# Substitutions in a nanobody against a Dialister universal stress protein

The target is a universal stress protein from Dialister: MDIKKILVPIDGSDASERAFSYAVAFAKKTAAELILLYVVDADVLMYPVYRVSLAETDTASVKKKGEDILALYAQDAPEDVKVRRMVTIGVPGSSIIRTAEAEGVDLIVMGNSGKGSVSSFVMGSVSHYTVHHAKCPVLIVK

The starting nanobody, numbered sequentially rather than by an antibody scheme: EVQLVESGGGVVQPGGSLRLSCVASRISSILHLMAWYRQTPGNQRDWLATIVGRRRTAYADSVKGRFTVSRDNAKNTVYLQMNSLRPEDTALYYCRDERTSYWGQGTLVTVSS

Predicted starting complex, target first:
Amino acid sequence: MDIKKILVPIDGSDASERAFSYAVAFAKKTAAELILLYVVDADVLMYPVYRVSLAETDTASVKKKGEDILALYAQDAPEDVKVRRMVTIGVPGSSIIRTAEAEGVDLIVMGNSGKGSVSSFVMGSVSHYTVHHAKCPVLIVK
Amino acid sequence: EVQLVESGGGVVQPGGSLRLSCVASRISSILHLMAWYRQTPGNQRDWLATIVGRRRTAYADSVKGRFTVSRDNAKNTVYLQMNSLRPEDTALYYCRDERTSYWGQGTLVTVSS
Repeated sequence: MDIKKILVPIDGSDASERAFSYAVAFAKKTAAELILLYVVDADVLMYPVYRVSLAETDTASVKKKGEDILALYAQDAPEDVKVRRMVTIGVPGSSIIRTAEAEGVDLIVMGNSGKGSVSSFVMGSVSHYTVHHAKCPVLIVK
Repeated sequence: EVQLVESGGGVVQPGGSLRLSCVASRISSILHLMAWYRQTPGNQRDWLATIVGRRRTAYADSVKGRFTVSRDNAKNTVYLQMNSLRPEDTALYYCRDERTSYWGQGTLVTVSS
């Protein structure tokens, strides 16, 4: 069992913060690389339909913002933990699964709840989807 | 849809302090990824500070050490504490929800004798 790549979905919530902390500790002990993933929810970009079409959305600017957000997490990681940042646009659950497969991730570490401050006793829809569809182990941090 | 309301602007002498507030109008809004910007006439809005989650912050060099961003989740509010104000800090100050790219209406800060 050789864990070389750990995927950590980040959404700014307290739950993802705890997941990040656990993933750092785990990566430090295993010498694994952390891949921090920020998913720009496509529904958020499309919700005000009258604003713009997808063709008129500045996806480079949206991705740059996501990368800057992830940099705030990366700078808190110890120097001996290798961290890479990834930003995608899409549906959070499926984006996590597709990224894990494309990157050959050995472990997904994520929070129990997602956006919207769902109760810590109820698994959020993103974490539930990820547990059911992932082809690698998923560690849910409460 | 999130609506943001900035407040706390006003007139202050050089060296003074002000605390700006940014309140989300919808009770269910979560201010996970927020930033402060400012704008002078004829110029683009300049980024000042970002807060992610409860405590992860970043600052523009021009304000680092003088400005502090913070949040109070119970009040659904993000703050910008501005100390050691200078005349060049005179501007219209905006908060922004970085996830949705929504802006507030702005609050005017004037630093003058």

All structures and binding outcomes here are computed predictions, not measurements.

## 1. R99K

The first candidate swaps arginine for lysine in the binder's CDR3, where R99 only grazes target Y38 and V44. Predicted affinity goes up, and R99K becomes the incumbent, the design that later candidates build on and are compared with.

K99 makes only light contact with target D41, V44 and L45, while binder R54 now rests against target D14. A positive charge near D41 may help, but such faint contacts do not clearly explain the gain.

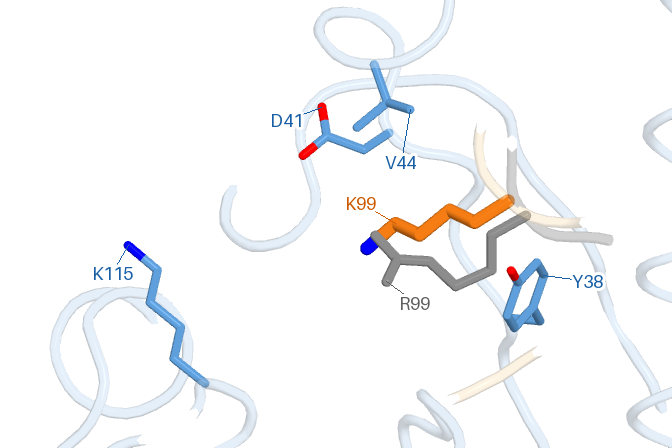
R99K with the old side chain in gray, the new one in orange, and target Y38, D41, V44 and K115 in blue. Dashes in these pictures mark polar contacts in a single prediction; the discussion ignores those that don't recur across predictions.

## 2. R56P

Binder R56, in CDR2, forms salt bridges with target E17 and D76, hydrogen-bonds to the L72 backbone, and lies against L72 and Y73. The R56P variant is predicted to bind far less avidly than the incumbent and is dropped.

No reliable bound arrangement emerges, so there are no new contacts to inspect. Proline lacks arginine's charge, reach and hydrogen-bond donors, and it may also distort the loop.

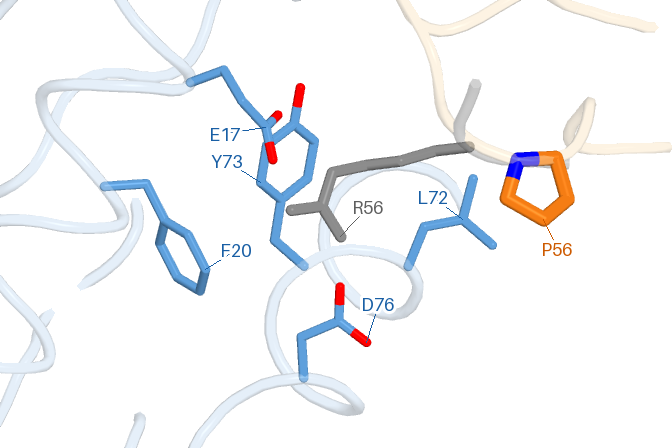
R56P with target E17, F20, L72, Y73 and D76.

## 3. R56I

This substitution puts a branched hydrocarbon in place of binder R56, which links target E17 and D76 while covering L72 and Y73. The R56I variant is expected to lose much of its affinity, so arginine stays.

Again the binder cannot be placed with confidence. Isoleucine does not restrict the backbone as proline does, which points to the missing arginine interactions as the shared problem.

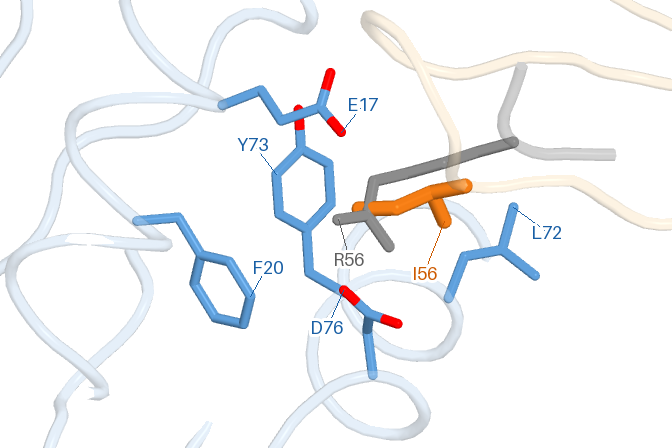
R56I with target E17, F20, L72, Y73 and D76.

## 4. A58R

Binder A58, a small CDR2 residue that just brushes target L72, becomes arginine. Variant A58R behaves as an improved binder in the prediction and joins R99K in the incumbent.

R58 lies against target D68 and L72 and forms a salt bridge with D68. Elsewhere, binder R96 gains a salt bridge to target E56, and binder E98 loses its packing against target K65. The likely benefit is that arginine reaches an acidic helix residue that alanine cannot, while its aliphatic stem covers the leucine.

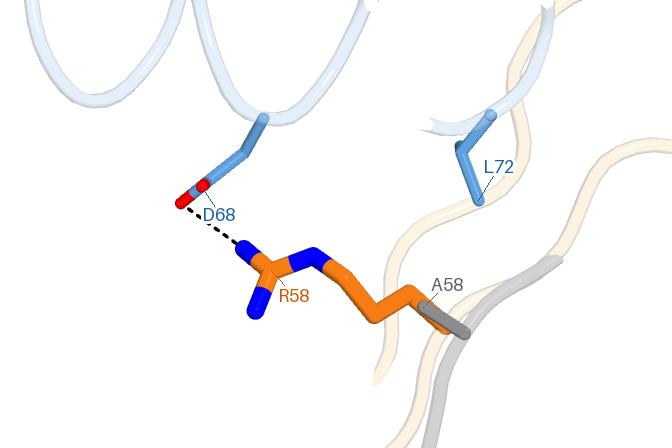
A58R with target D68 and L72.

## 5. L33I

Binder L33 in CDR1 sits against target Y38 and I69, and isoleucine moves its branch point closer to the backbone. Taken alone, L33I is predicted to tighten binding, and it is carried forward with R99K and A58R.

I33 touches the same target residues, so the contacts do not explain the improvement. Its shape may simply fit this hydrophobic patch better.

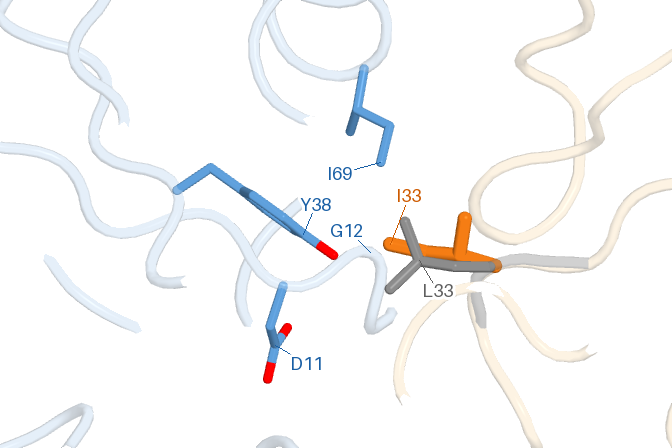
L33I with target D11, G12, Y38 and I69.

## 6. H32Y

Binder H32 in CDR1 rests on target G12 and S13 and hydrogen-bonds to the backbone of G114 and G116. If the binder is given H32Y, it is expected to bind about the same, so the incumbent stands.

Y32 keeps the G12 and S13 packing without the hydrogen bonds. Binder K99 also loses a hydrogen bond it makes to the target V39 backbone in the incumbent. Covering the loop seems to matter more than these polar contacts.

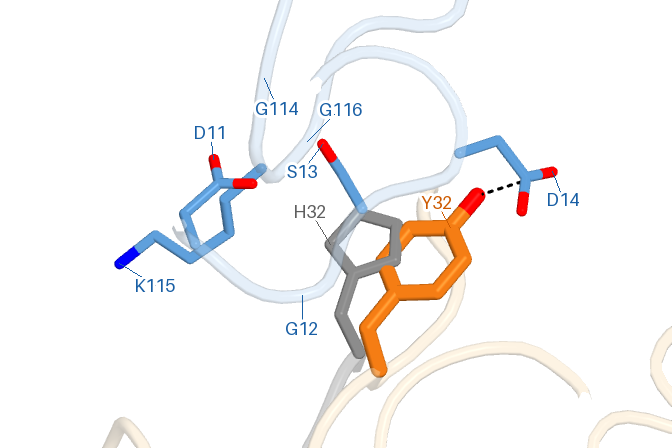
H32Y with target G12, S13, G114, G116 and their neighbors.

## 7. R56L

Leucine now replaces binder R56, the partner of target E17, D76, L72 and Y73. Predicted affinity goes sharply down, and the candidate is set aside.

The prediction yields no trustworthy pose. Leucine could in principle suit L72 and Y73, but it offers nothing to the acids, suggesting that hydrophobic contact alone is insufficient here.

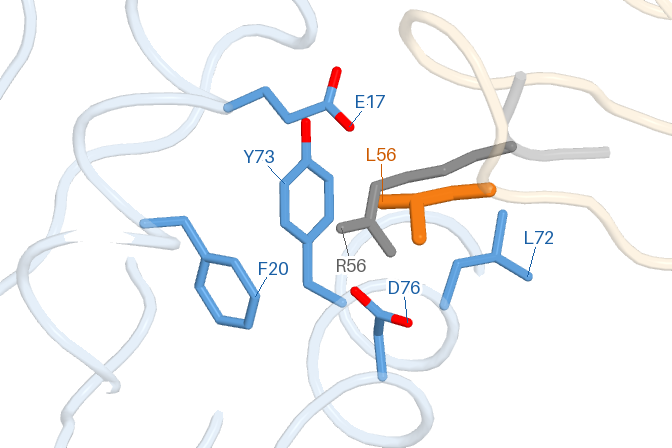
R56L with target E17, F20, L72, Y73 and D76.

## 8. I33W

This candidate puts tryptophan at binder I33, which contacts target Y38 and I69. The I33W variant is predicted to bind much less avidly than the incumbent, so isoleucine is retained.

W33 still meets Y38 and I69 and also reaches target K65, while binder K99 loses its hydrogen bond to the target V39 backbone. Leucine and isoleucine both fit here, so the indole is probably too bulky. Touching more of the target need not mean fitting it better.

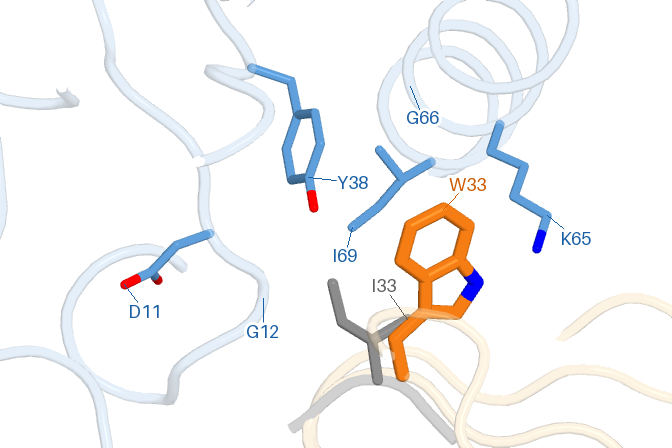
I33W with target D11, G12, Y38, K65, G66 and I69.

## 9. G53L

Binder G53 in CDR2 has only glancing contact with target G12, and leucine adds a side chain where there was none. The G53L variant is expected to lose a great deal of affinity and is not kept.

L53 presses against target S13, D14 and E17, and the surrounding contacts shift. Binder I33 and V52 pick up target G12 but lose target Y38 and I69, respectively. Binder R56 gains target F20, and binder H32 loses its hydrogen bond to target G114. Wedging leucine against this polar stretch likely pushes the binder off its hydrophobic seat.

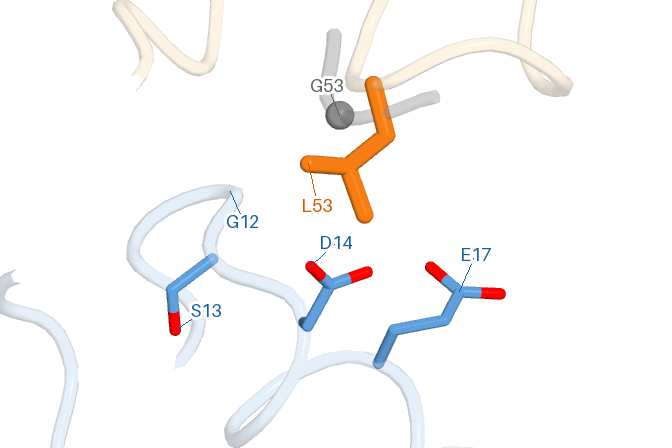
G53L with target G12, S13, D14 and E17.

## 10. Y102D

Binder Y102 in CDR3, which has no persistent contact with the target, becomes aspartate. As modelled, variant Y102D behaves as a binder equivalent to the incumbent, which stays in place.

D102 makes no lasting contact either. Binder I30 and I33 gain packing against target G116 and G12, respectively, and binder K99 loses its bond to the target V39 backbone. Position 102 probably lies outside the working interface.

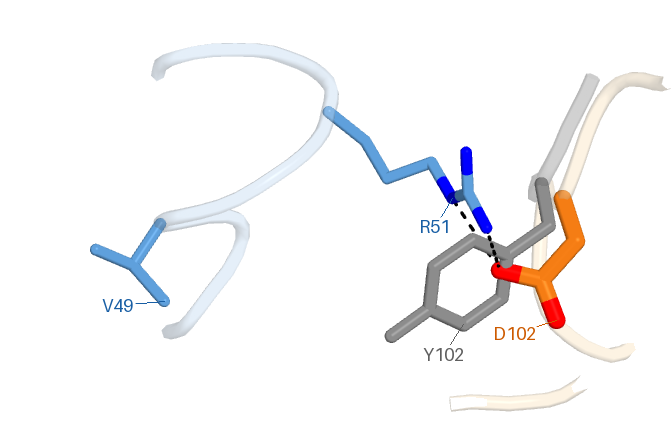
Y102D with target V49 and R51.

## 11. R56W

Tryptophan brings a large ring and a hydrogen-bond donor to binder position 56, where arginine engages target E17, D76, L72 and Y73. Taken alone, R56W is predicted to bind far less tightly than the incumbent and is discarded.

No dependable complex is predicted. Size apparently cannot stand in for arginine, and a missing positive charge is common to proline, isoleucine, leucine and tryptophan.

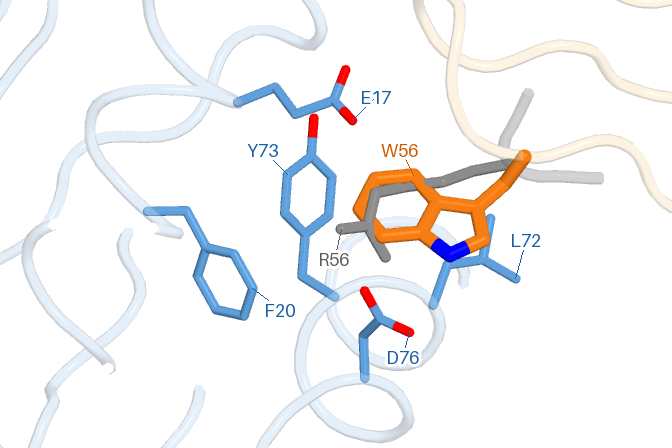
R56W with target E17, F20, L72, Y73 and D76.

## 12. R55N

Binder R55 in CDR2 forms a salt bridge with target E17 in the starting design but only skims it in the incumbent. Given R55N, the binder is expected to bind much as before, and the substitution is not adopted.

N55 has no stable target contact. The charge at position 55 seems dispensable, perhaps because binder R56 already pairs with E17.

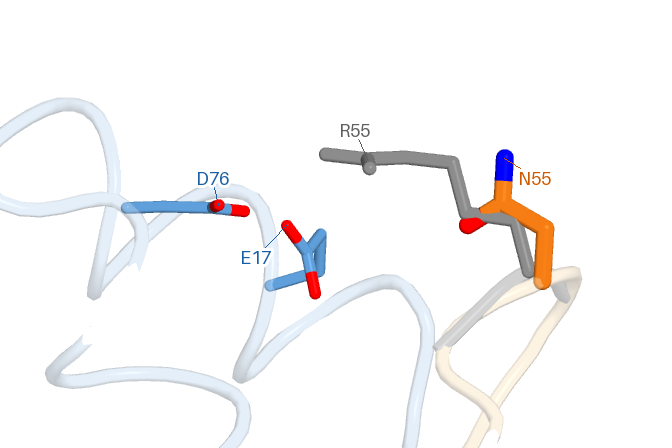
R55N with target E17 and D76.

## 13. H32L

Leucine replaces binder H32, which covers target G12 and S13 and hydrogen-bonds to the G114 and G116 backbone. Predicted affinity is essentially flat, and histidine stays.

L32 preserves the packing but cannot make those side-chain hydrogen bonds, and binder K99 again lets go of the target V39 backbone. Together with H32Y, this suggests that quite different side chains can serve if they cover G12 and S13.

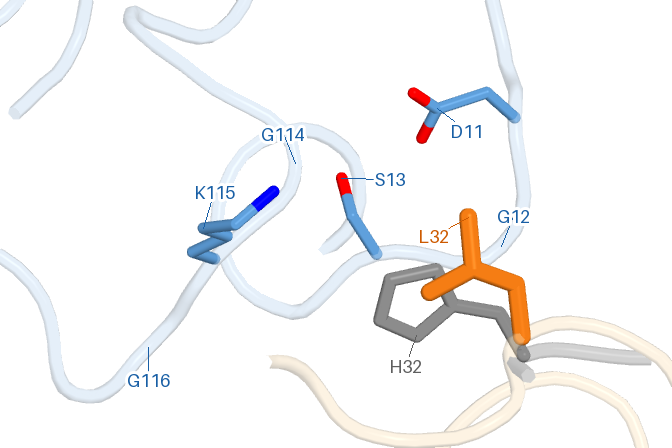
H32L with target D11, G12, S13, G114, K115 and G116.

## 14. I30T

Binder I30 in CDR1, in marginal contact with target G116, becomes the smaller, more polar threonine. The I30T variant is predicted to bind about as well as the incumbent and is not carried forward.

T30 brushes target K115. Binder I33 gains contact with target G12, while binder R54 loses its packing against target D14. This looks like a rim position where hydrophobicity contributes little.

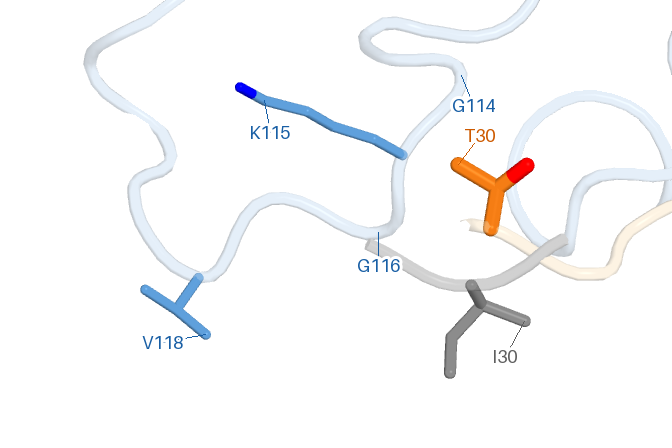
I30T with target G114, K115, G116 and V118.

## 15. R58V

Valine replaces binder R58, which lies along target D68 and L72 and pairs with the D68 charge. The R58V variant is expected to lose affinity, so the incumbent holds.

V58 retains only L72. Also lost are the hydrogen bond from binder H32 to target G114, the packing of binder R54 against target D14, and the salt bridge from binder E98 to target K65. Alanine and valine both miss D68 and both trail arginine, which supports that contact as the source of its advantage.

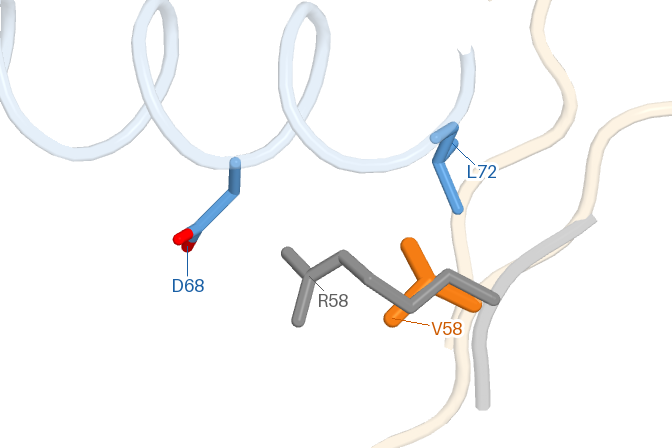
R58V with target D68 and L72.

## 16. R96D

Binder R96 in CDR3 sits close to target K65, another positive residue, and aspartate reverses its charge. In the prediction, variant R96D behaves as a severely compromised binder and is rejected.

D96 forms no consistent target contact, even with K65. Binder E98 loses its salt bridge to K65, and binder H32 and K99 lose their hydrogen bonds to the backbone of target G114 and V39, respectively. R96 may help organize CDR3, or a new acid near binder E98 may disturb the loop. An apparent charge conflict does not by itself make a residue expendable.

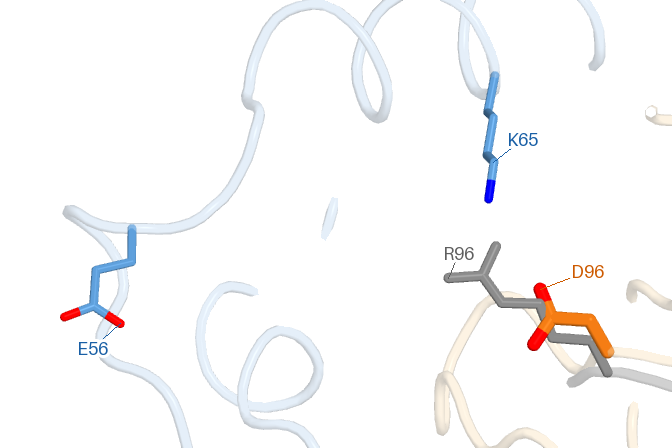
R96D with target E56 and K65.

## The resulting design

The best design combines R99K, A58R and L33I. It is predicted to bind far better than the starting nanobody, although confidence in its modelled interface is only moderate.

Its sequence is: EVQLVESGGGVVQPGGSLRLSCVASRISSILHIMAWYRQTPGNQRDWLATIVGRRRTRYADSVKGRFTVSRDNAKNTVYLQMNSLRPEDTALYYCRDEKTSYWGQGTLVTVSS

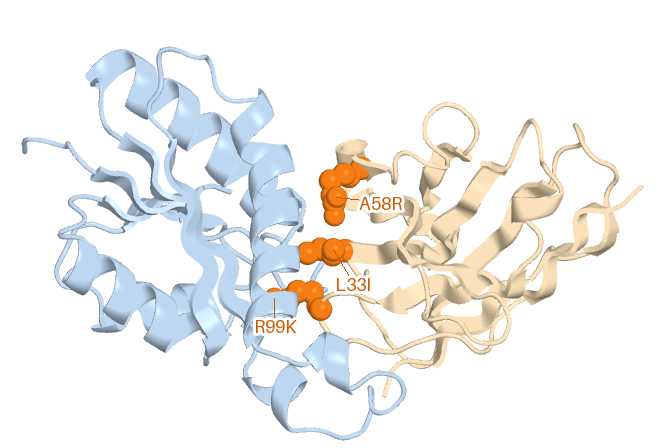
The final complex, with the target in pale blue, the binder in pale orange, and the side chains changed by L33I, A58R and R99K as orange spheres.

## What this target wants from a binder

The predictions favor long, positive CDR2 side chains facing the target's acidic residues. Binder R56 is the clearest case, joining target E17 and D76 while lying over L72 and Y73. Binder R58 adds a favorable pairing with target D68. Binder R54 pairs with target D14, though no substitution tests its importance.

Beside these charges, the predictions favor a medium-sized aliphatic residue at binder position 33, with isoleucine the best of those tried against target Y38 and I69. Binder V52, also untested, extends this hydrophobic contact across target I69, L72 and Y73. In CDR3, lysine is preferred to arginine at position 99, where it ends up against target Y38 and the V39 backbone. Binder E98 and framework Y37 supply polar partners for target K65.

Binder positions 30, 32, 55 and 102 tolerate the substitutions tried, with no predicted gain. The changes to avoid, according to the predictions, are proline or hydrophobic residues at 56, short nonpolar residues at 58, tryptophan at 33, a bulky side chain in place of G53, and charge reversal at R96.